Student: An exposed tryptophan marks this site on a cytochrome c domain-containing protein from Campylobacterales. The binder is a three-helix minibinder.

The target is: MKKAGLIFLALLACALNANSKNADWLPKGESVGVFEYVPNNPMSPAAFSTIDSKTLNANQKKGQKIYSRWCEACHGEGMPGTNALAVVYKGQDIPALLEDRTDLSVDLVKVFVRYGKHSMPFFRKTEISDEELQYLGEYLSRNYK

The starting binder is: QMEESEEYYELRRQFLQLLYLFNKKNGGISLSEVHSWMRRVMSADTPEEMRKEIEKVKEEMIKKLNQ

Backbone model:
């Protein structure tokens, strides 16, 4: 019993030490959830749309904000939504980044947001209101052909 | 819906950076993981609540990396 108890404590200590080592991927800075901004850090992903808001009309600017809140986490560069679309469109002249598309109509955006598609979730009116969805649609359709 | 202050934009940038770093460290990130975390963080009513949710997500990421 004494030897078994010591072995159990040693195994627990090793597990706890392994846990602490897996935080080395976090930026140095203040407390949890807030990181020190490091301009021009090549390891930082784009946190915002690459589309210059000065090129947008008032409704499209509202749509860009909705996009950054609800869409960019999955559809930003290197994120799972973009990666999934890159597979779907492999070998086609269709961008995986939604902001680069020219084939997204307002109505098509509304369909995907309200009904989802495969692994893409749908969004409730309490998350994205009908008015906000119109603005999002106008943003994503700004180059629609 | 929450007004977009400078603090909101910085917190969102930090959350997206956290997702990116986890994606690289973990060797991938699933749509269900991003969706679940994003919905919690982006539904926060204030910057203070948003910080708290980002903190919880960071702890969950650390826990997942140790499994």
């Amino acid at each position: 019993m004494k030897k078994a108890g010591l072995i159990f404590l040693a195994l627990l200590a090793c597990a706890l030490n392994a846990n602490s080592k897996n935080a080395d991927w976090l930026p140095k800075g203040e407390s949890v959830g807030v990181f020190e901004y490091v301009p021009n850090n090549p390891m930082s992903p784009a946190a915002f749309s690459t589309i210059d808001s000065k090129t947008l009309n008032a409704n499209q600017k509202k749509g860009q904000k909705i996009y950054s809140r609800w869409c960019e986490a999955c559809h930003g560069e290197g994120m799972p939504g973009t990666n999934a679309l890159a597979v779907v469109y492999k070998g086609q002249d269709i961008p995986a980044l939604l902001e680069d598309r020219t084939d997204l109509s307002v109505d098509l955006v509304k369909v995907f947001v309200r009904y989802g598609k495969h692994s893409m979730p749908f969004f409730r009116k309490t998350e994205i209101s009908d008015e906000e969805l119109q603005y999002l649609g106008e943003y994503l359709s700004r180059n629609y052909k | 819906q929450m007004e977009e202050s400078e603090e909101y934009y910085e917190l969102r940038r930090q959350f997206l950076q956290l997702l990116y770093l986890f994606n690289k460290k973990n060797g991938g990130i699933s749509l269900s993981e991003v969706h679940s975390w994003m919905r919690r963080v982006m539904s926060a009513d204030t910057p203070e609540e948003m910080r708290k949710e980002i903190e919880k997500v960071k702890e969950e990421m650390i826990k997942k990396l140790n499994q």

How do they meet?

Tutor: Target Trp25 lies against binder helices 1 and 3, while helix 2 covers target Trp70, Ala73, Cys74 and Pro80. All structures and binding outcomes here are computed, not measured. Each step edits the best binder so far, called the reference.

Student: Does E10Y+R13V+Y20M+L31Q bind less well than the reference?

Tutor: Yes, far less well in the prediction. No reliable pose emerges. In the reference, binder Arg13 rests on target Tyr37 and Phe48, and binder Leu31 on target Cys74 and Pro80. Polar glutamine may suit that second patch poorly, but no edit is isolated.

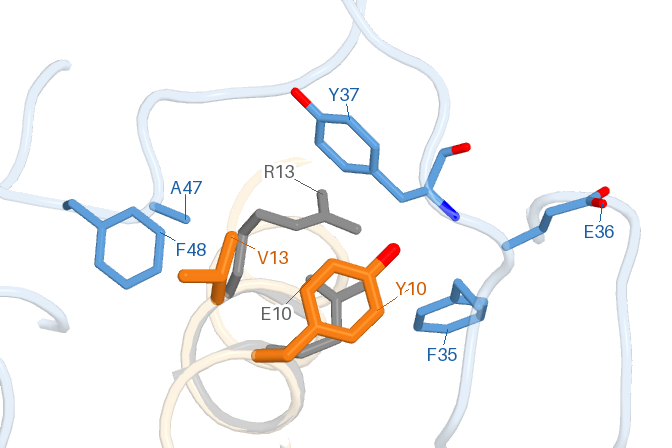
R13V and E10Y are overlaid on the earlier pose, old side chains gray and new orange, with target residues including Phe35, Tyr37 and Phe48 in blue. In every panel, a dashed line is a polar contact in that particular model; the text goes by what most predictions agree on, which may be fewer bonds.

Student: What is the impact of L19S+L31Q+R39Y+M42K?

Tutor: Predicted binding strength decreases sharply, with no dependable pose. Glutamine again replaces binder Leu31. Also gone are binder Arg39, which pairs with target Glu127, and binder Met42, whose lysine replacement could repel target Arg69.

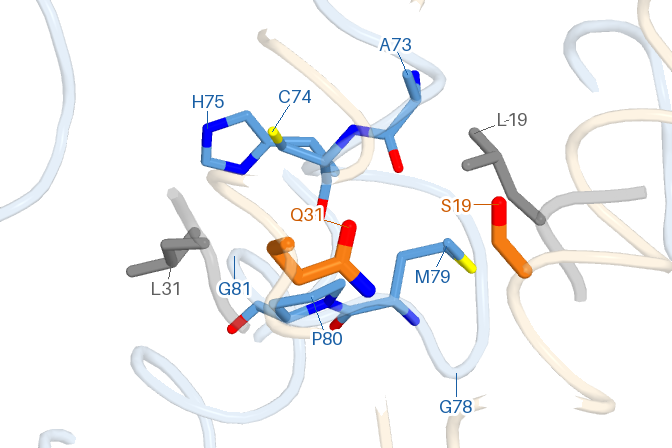
L31Q and L19S are overlaid on the earlier pose near target Cys74, Met79 and Pro80.

Student: Your verdict on V34F+H35Y: tighter, looser or the same?

Tutor: Much looser, as modelled, and the placement is uncertain. Binder Val34 normally nestles against target Ala73, Cys74 and Pro80, with binder His35 on target Pro121. Larger rings may not fit.

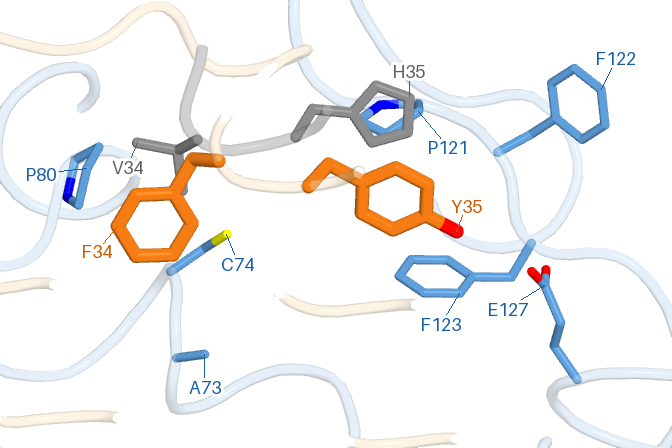
V34F and H35Y appear beside target Ala73, Cys74, Pro80 and Pro121.

Student: Would Q1Y+M42D+I62V be a stronger or weaker candidate?

Tutor: Weaker, the prediction suggests. The pose moves, though binder Tyr1 still meets target Arg69 and binder Val62 remains peripheral. Binder Asp42 keeps the backbone hydrogen bond to target Arg69 but loses methionine's packing against target Arg69 and Trp70, a plausible cost.

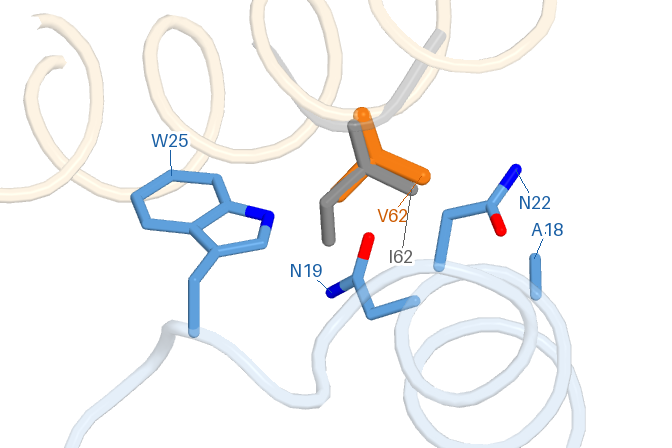
I62V appears near target Asn22 and Trp25, with the old binder overlaid on the new pose.

Student: What happens to affinity with Q1M+R13E+M38R+R39Y?

Tutor: Computed affinity falls steeply, leaving no trustworthy pose. In the reference, binder Met38 sits among target Trp70, Ala73 and Phe123. Burying arginine's charge there could be costly, although the other edits may contribute.

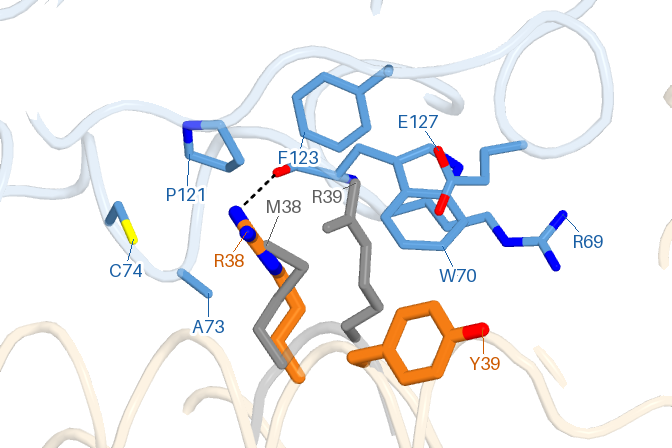
M38R and R39Y appear beside target Trp70, Phe123 and Glu127.

Student: I'm thinking about E3L+R13K+Q17E+L31M. Worth it?

Tutor: Probably, yes. A gain is predicted, and this becomes the reference. Binder Met31 keeps leucine's contacts and adds target Gly81, perhaps through its flexibility, while binder Glu17 gains a hydrogen bond to target Ser44. Binder Lys13 keeps target Phe48 but loses Tyr37, and binder Leu3 makes no lasting contact. The credit cannot be divided.

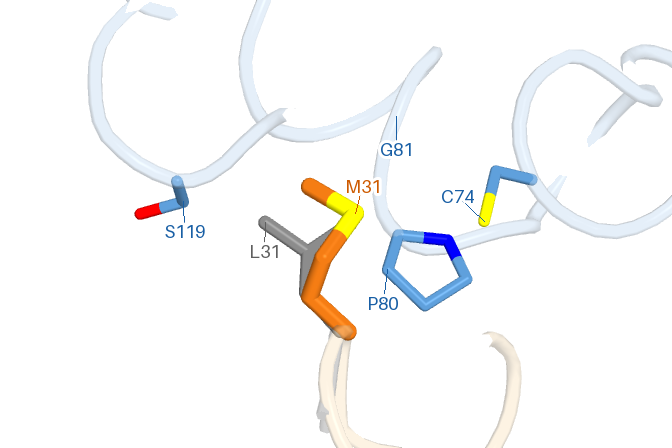
L31M appears beside target Cys74, Pro80, Gly81 and Ser119.

Student: Does F22W+K25F+H35W bind less well than the reference?

Tutor: Yes, it is predicted to. Binder Trp35 reaches more target residues than histidine does, but the pose changes: binder positions 22 and 25 leave target Trp25 for the region around target Phe8. Extra aromatic bulk apparently fails to compensate.

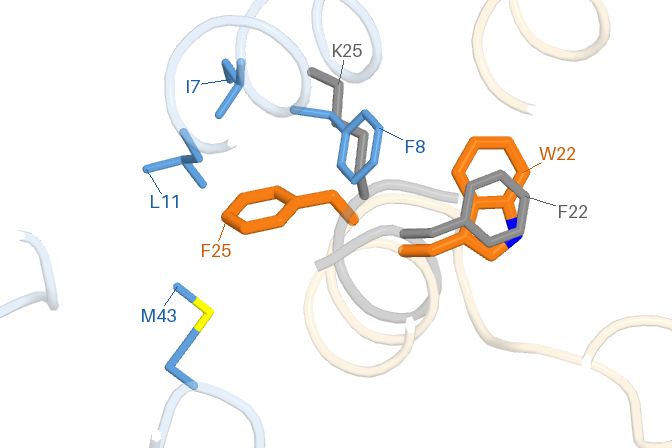
K25F and F22W appear near target Ile7, Phe8, Leu11 and Met43, with the old binder overlaid on the new pose.

Student: How does K13R+K25E+V34F+L65I affect binding strength?

Tutor: It decreases greatly in the prediction, with no clear pose. Binder Lys25 and Leu65 both touch target Trp25 in the reference. V34F now features in two large losses, suggesting crowding near target Pro80 without proving it.

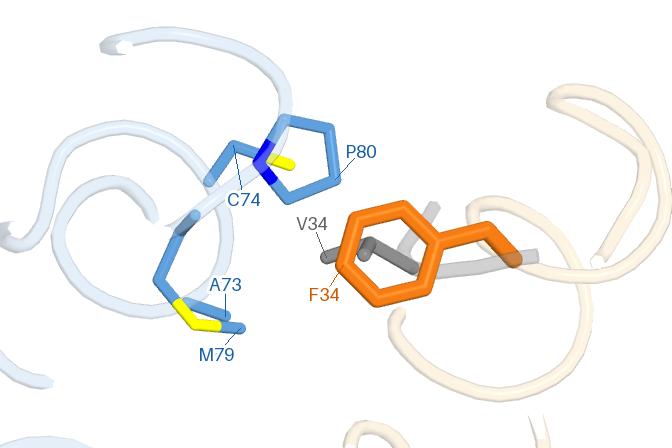
V34F appears beside target Ala73, Cys74, Met79 and Pro80.

Student: Tighter, looser or the same for Y20R+I29V+M38T?

Tutor: Tighter, as computed, and all three carry forward. Binder position 20 trades target Met43 and Ala47 for Phe48, whose ring may suit arginine. Binder Val29 still touches target Pro80. Binder Thr38 keeps target Trp70 and exchanges Phe123 for Ala73, so a small, uncharged residue seems acceptable there.

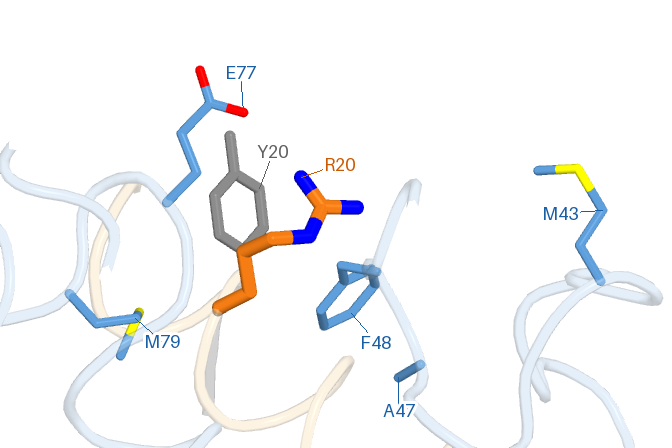
Y20R appears beside target Met43, Ala47 and Phe48.

Student: Is E7N+L16D+M31L+R39E a stronger or weaker candidate?

Tutor: Far weaker, by prediction, and no pose is convincing. Aspartate replaces binder Leu16, which lies against target Phe48, Glu72 and Ala73, while glutamate replaces binder Arg39 opposite target Glu127. Both could set acid against acid. M31L merely restores the starting residue.

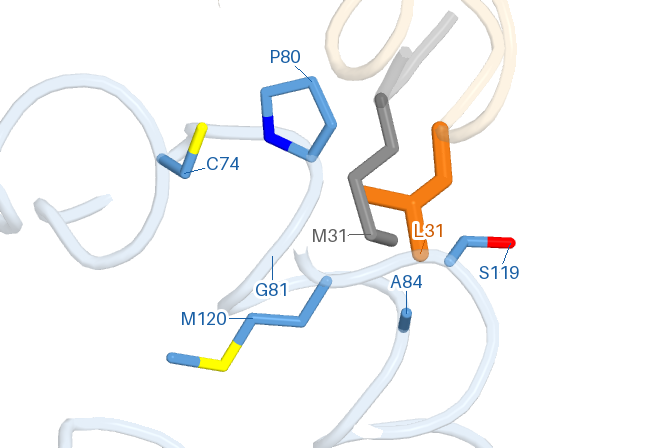
M31L appears beside target Cys74, Pro80 and Ser119.

Student: What does S30W+M31W do to affinity?

Tutor: Modelled affinity falls a long way. Binder Trp31 still touches target Pro80 and Ser119, but binder Trp30 finds no stable partner. The binder shifts and its Val29 leaves target Pro80, suggesting too much bulk.

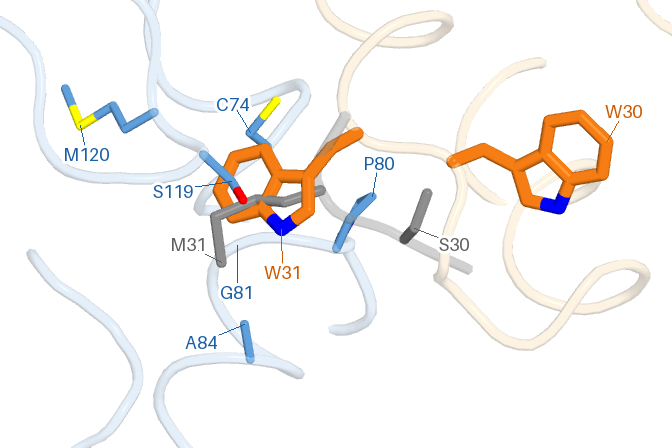
M31W and S30W appear near target Cys74, Pro80 and Ser119.

Student: Is L18T+F22A+L65D worth trying?

Tutor: Probably not; binding is predicted to fall. All three original side chains lie against target Trp25. None of their smaller or more polar replacements holds a contact, and the pose moves. That ring seems to need hydrophobic cover.

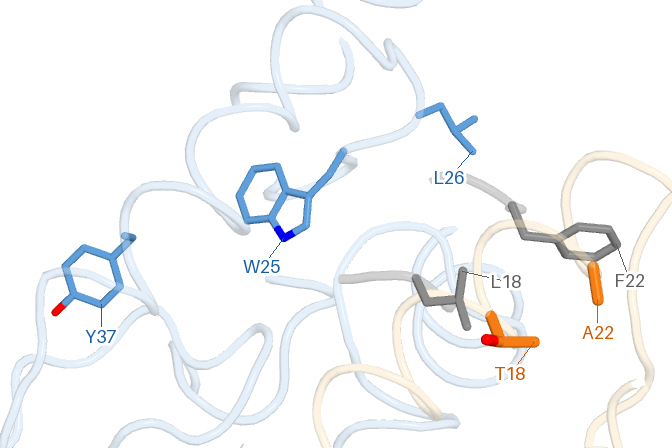
L18T and F22A appear near target Trp25, Leu26 and Tyr37.

Student: Does Y9E+L19V bind less well than the reference?

Tutor: No, it is predicted to bind better, and becomes the reference. Binder Glu9 gives up tyrosine's contacts with target Pro45 and Lys65, and binder Val19 keeps target Met79 but loses Ala73. The benefit may be indirect: binder Arg12 gains a salt bridge to target Glu72, and binder Glu10 a hydrogen bond to target Ser44.

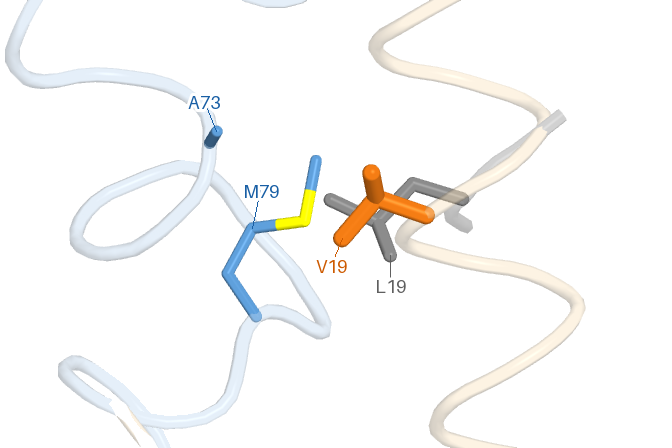
L19V appears beside target Ala73 and Met79.

Student: What is the impact of E10K+T46S+K52R?

Tutor: Predicted binding strength is about unchanged, so the reference stays. Binder position 10 swaps its hydrogen bond to target Ser44 for a salt bridge to target Glu36, perhaps an even trade. The other two positions have no lasting contact before or after.

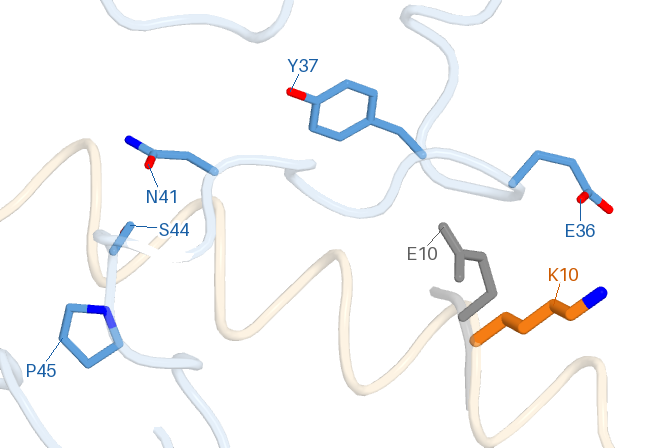
E10K appears near target Glu36, Tyr37 and Ser44.

Student: Your verdict on L3Y+L16P+I54L?

Tutor: Looser, as modelled. Binder Leu16 touches target Phe48, Glu72, Ala73 and Met79; proline keeps only Ala73 and may distort helix 1. Binder Tyr3 loses target Arg69, although binder Leu54 gains target Val34.

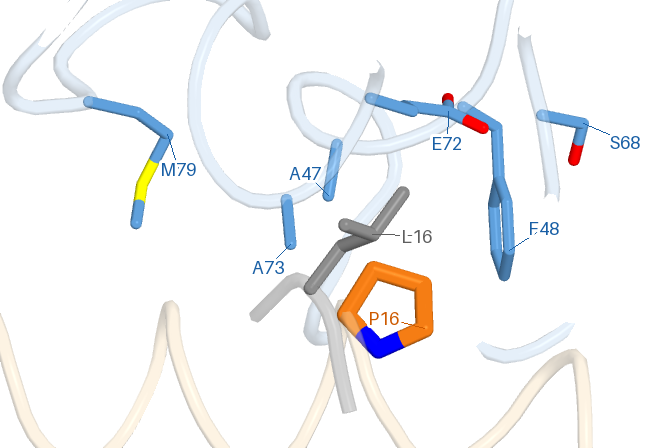
L16P appears near target Phe48, Glu72, Ala73 and Met79.

Student: Would F15V+R20A+R51Y+I62T be stronger or weaker?

Tutor: Much weaker, the prediction suggests. In a shifted pose, binder Ala20 keeps target Met79 but loses Phe48 and Gly78, and binder Tyr51 loses target Phe35. The arginines' reach may matter, since the other two positions only graze the target in the reference.

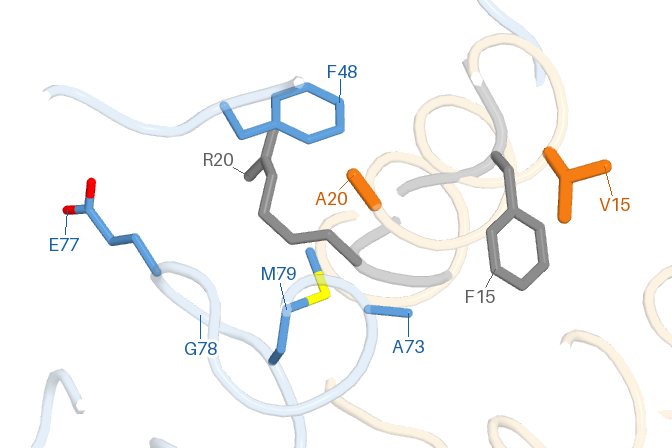
R20A and F15V appear near target Phe48, Ala73, Gly78 and Met79.

Student: What happens to affinity with K13G+E17K+R39F+E55D?

Tutor: Computed affinity holds roughly steady, and the reference stays. Binder Phe39 loses arginine's salt bridge but lies against target Trp70 and Glu127, and removes a positive charge near target Arg124. Binder positions 13, 17 and 55 largely lose their contacts. New hydrogen bonds from binder Arg20 and His35 may compensate, though the contacts do not fully explain the tie.

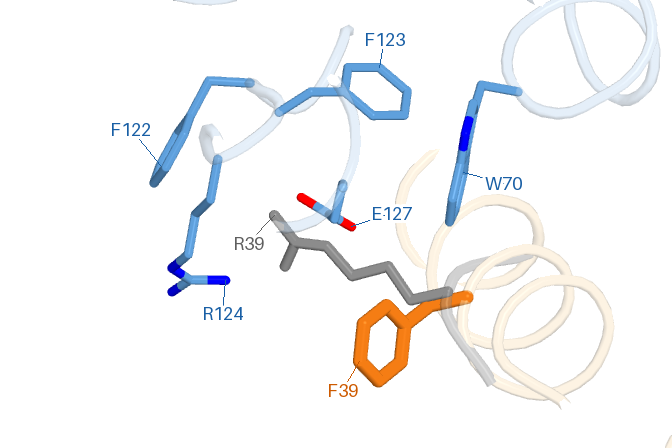
R39F appears near target Trp70, Arg124 and Glu127.

Student: Which design comes out best overall?

Tutor: The one carrying E3L+Y9E+R13K+Q17E+L19V+Y20R+I29V+L31M+M38T. It is predicted to bind far better than the start, with a confidently modelled interface.

Its sequence is: QMLESEEYEELRKQFLELVRLFNKKNGGVSMSEVHSWTRRVMSADTPEEMRKEIEKVKEEMIKKLNQ

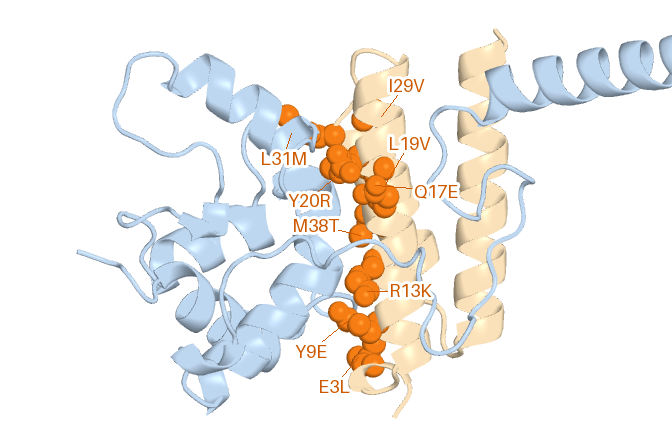
The final complex shows the target in pale blue, the binder in pale orange and side chains changed from the start as orange spheres.

Student: What does this target want from a binder?

Tutor: The edits come in groups, so each preference is an inference. The predictions favor hydrophobic cover for target Trp25 from binder Leu18, Leu21, Phe22, Met61 and Leu65. Around target Pro80, they favor modest nonpolar side chains: binder Val29, Met31 and Val34. Target Phe48 and Met79 suit binder Leu16 and the long Arg20, while target Trp70 suits the uncharged binder Thr38 and Met42. Binder Arg12 and Arg39 pair with target Glu72 and Glu127, though the latter bridge appears replaceable.

On the binder, the predictions argue against large rings at 30, 31 and 34, glutamine at 31, charges at 16, 38 and 42, proline at 16, and stripping away the side chains that shelter target Trp25.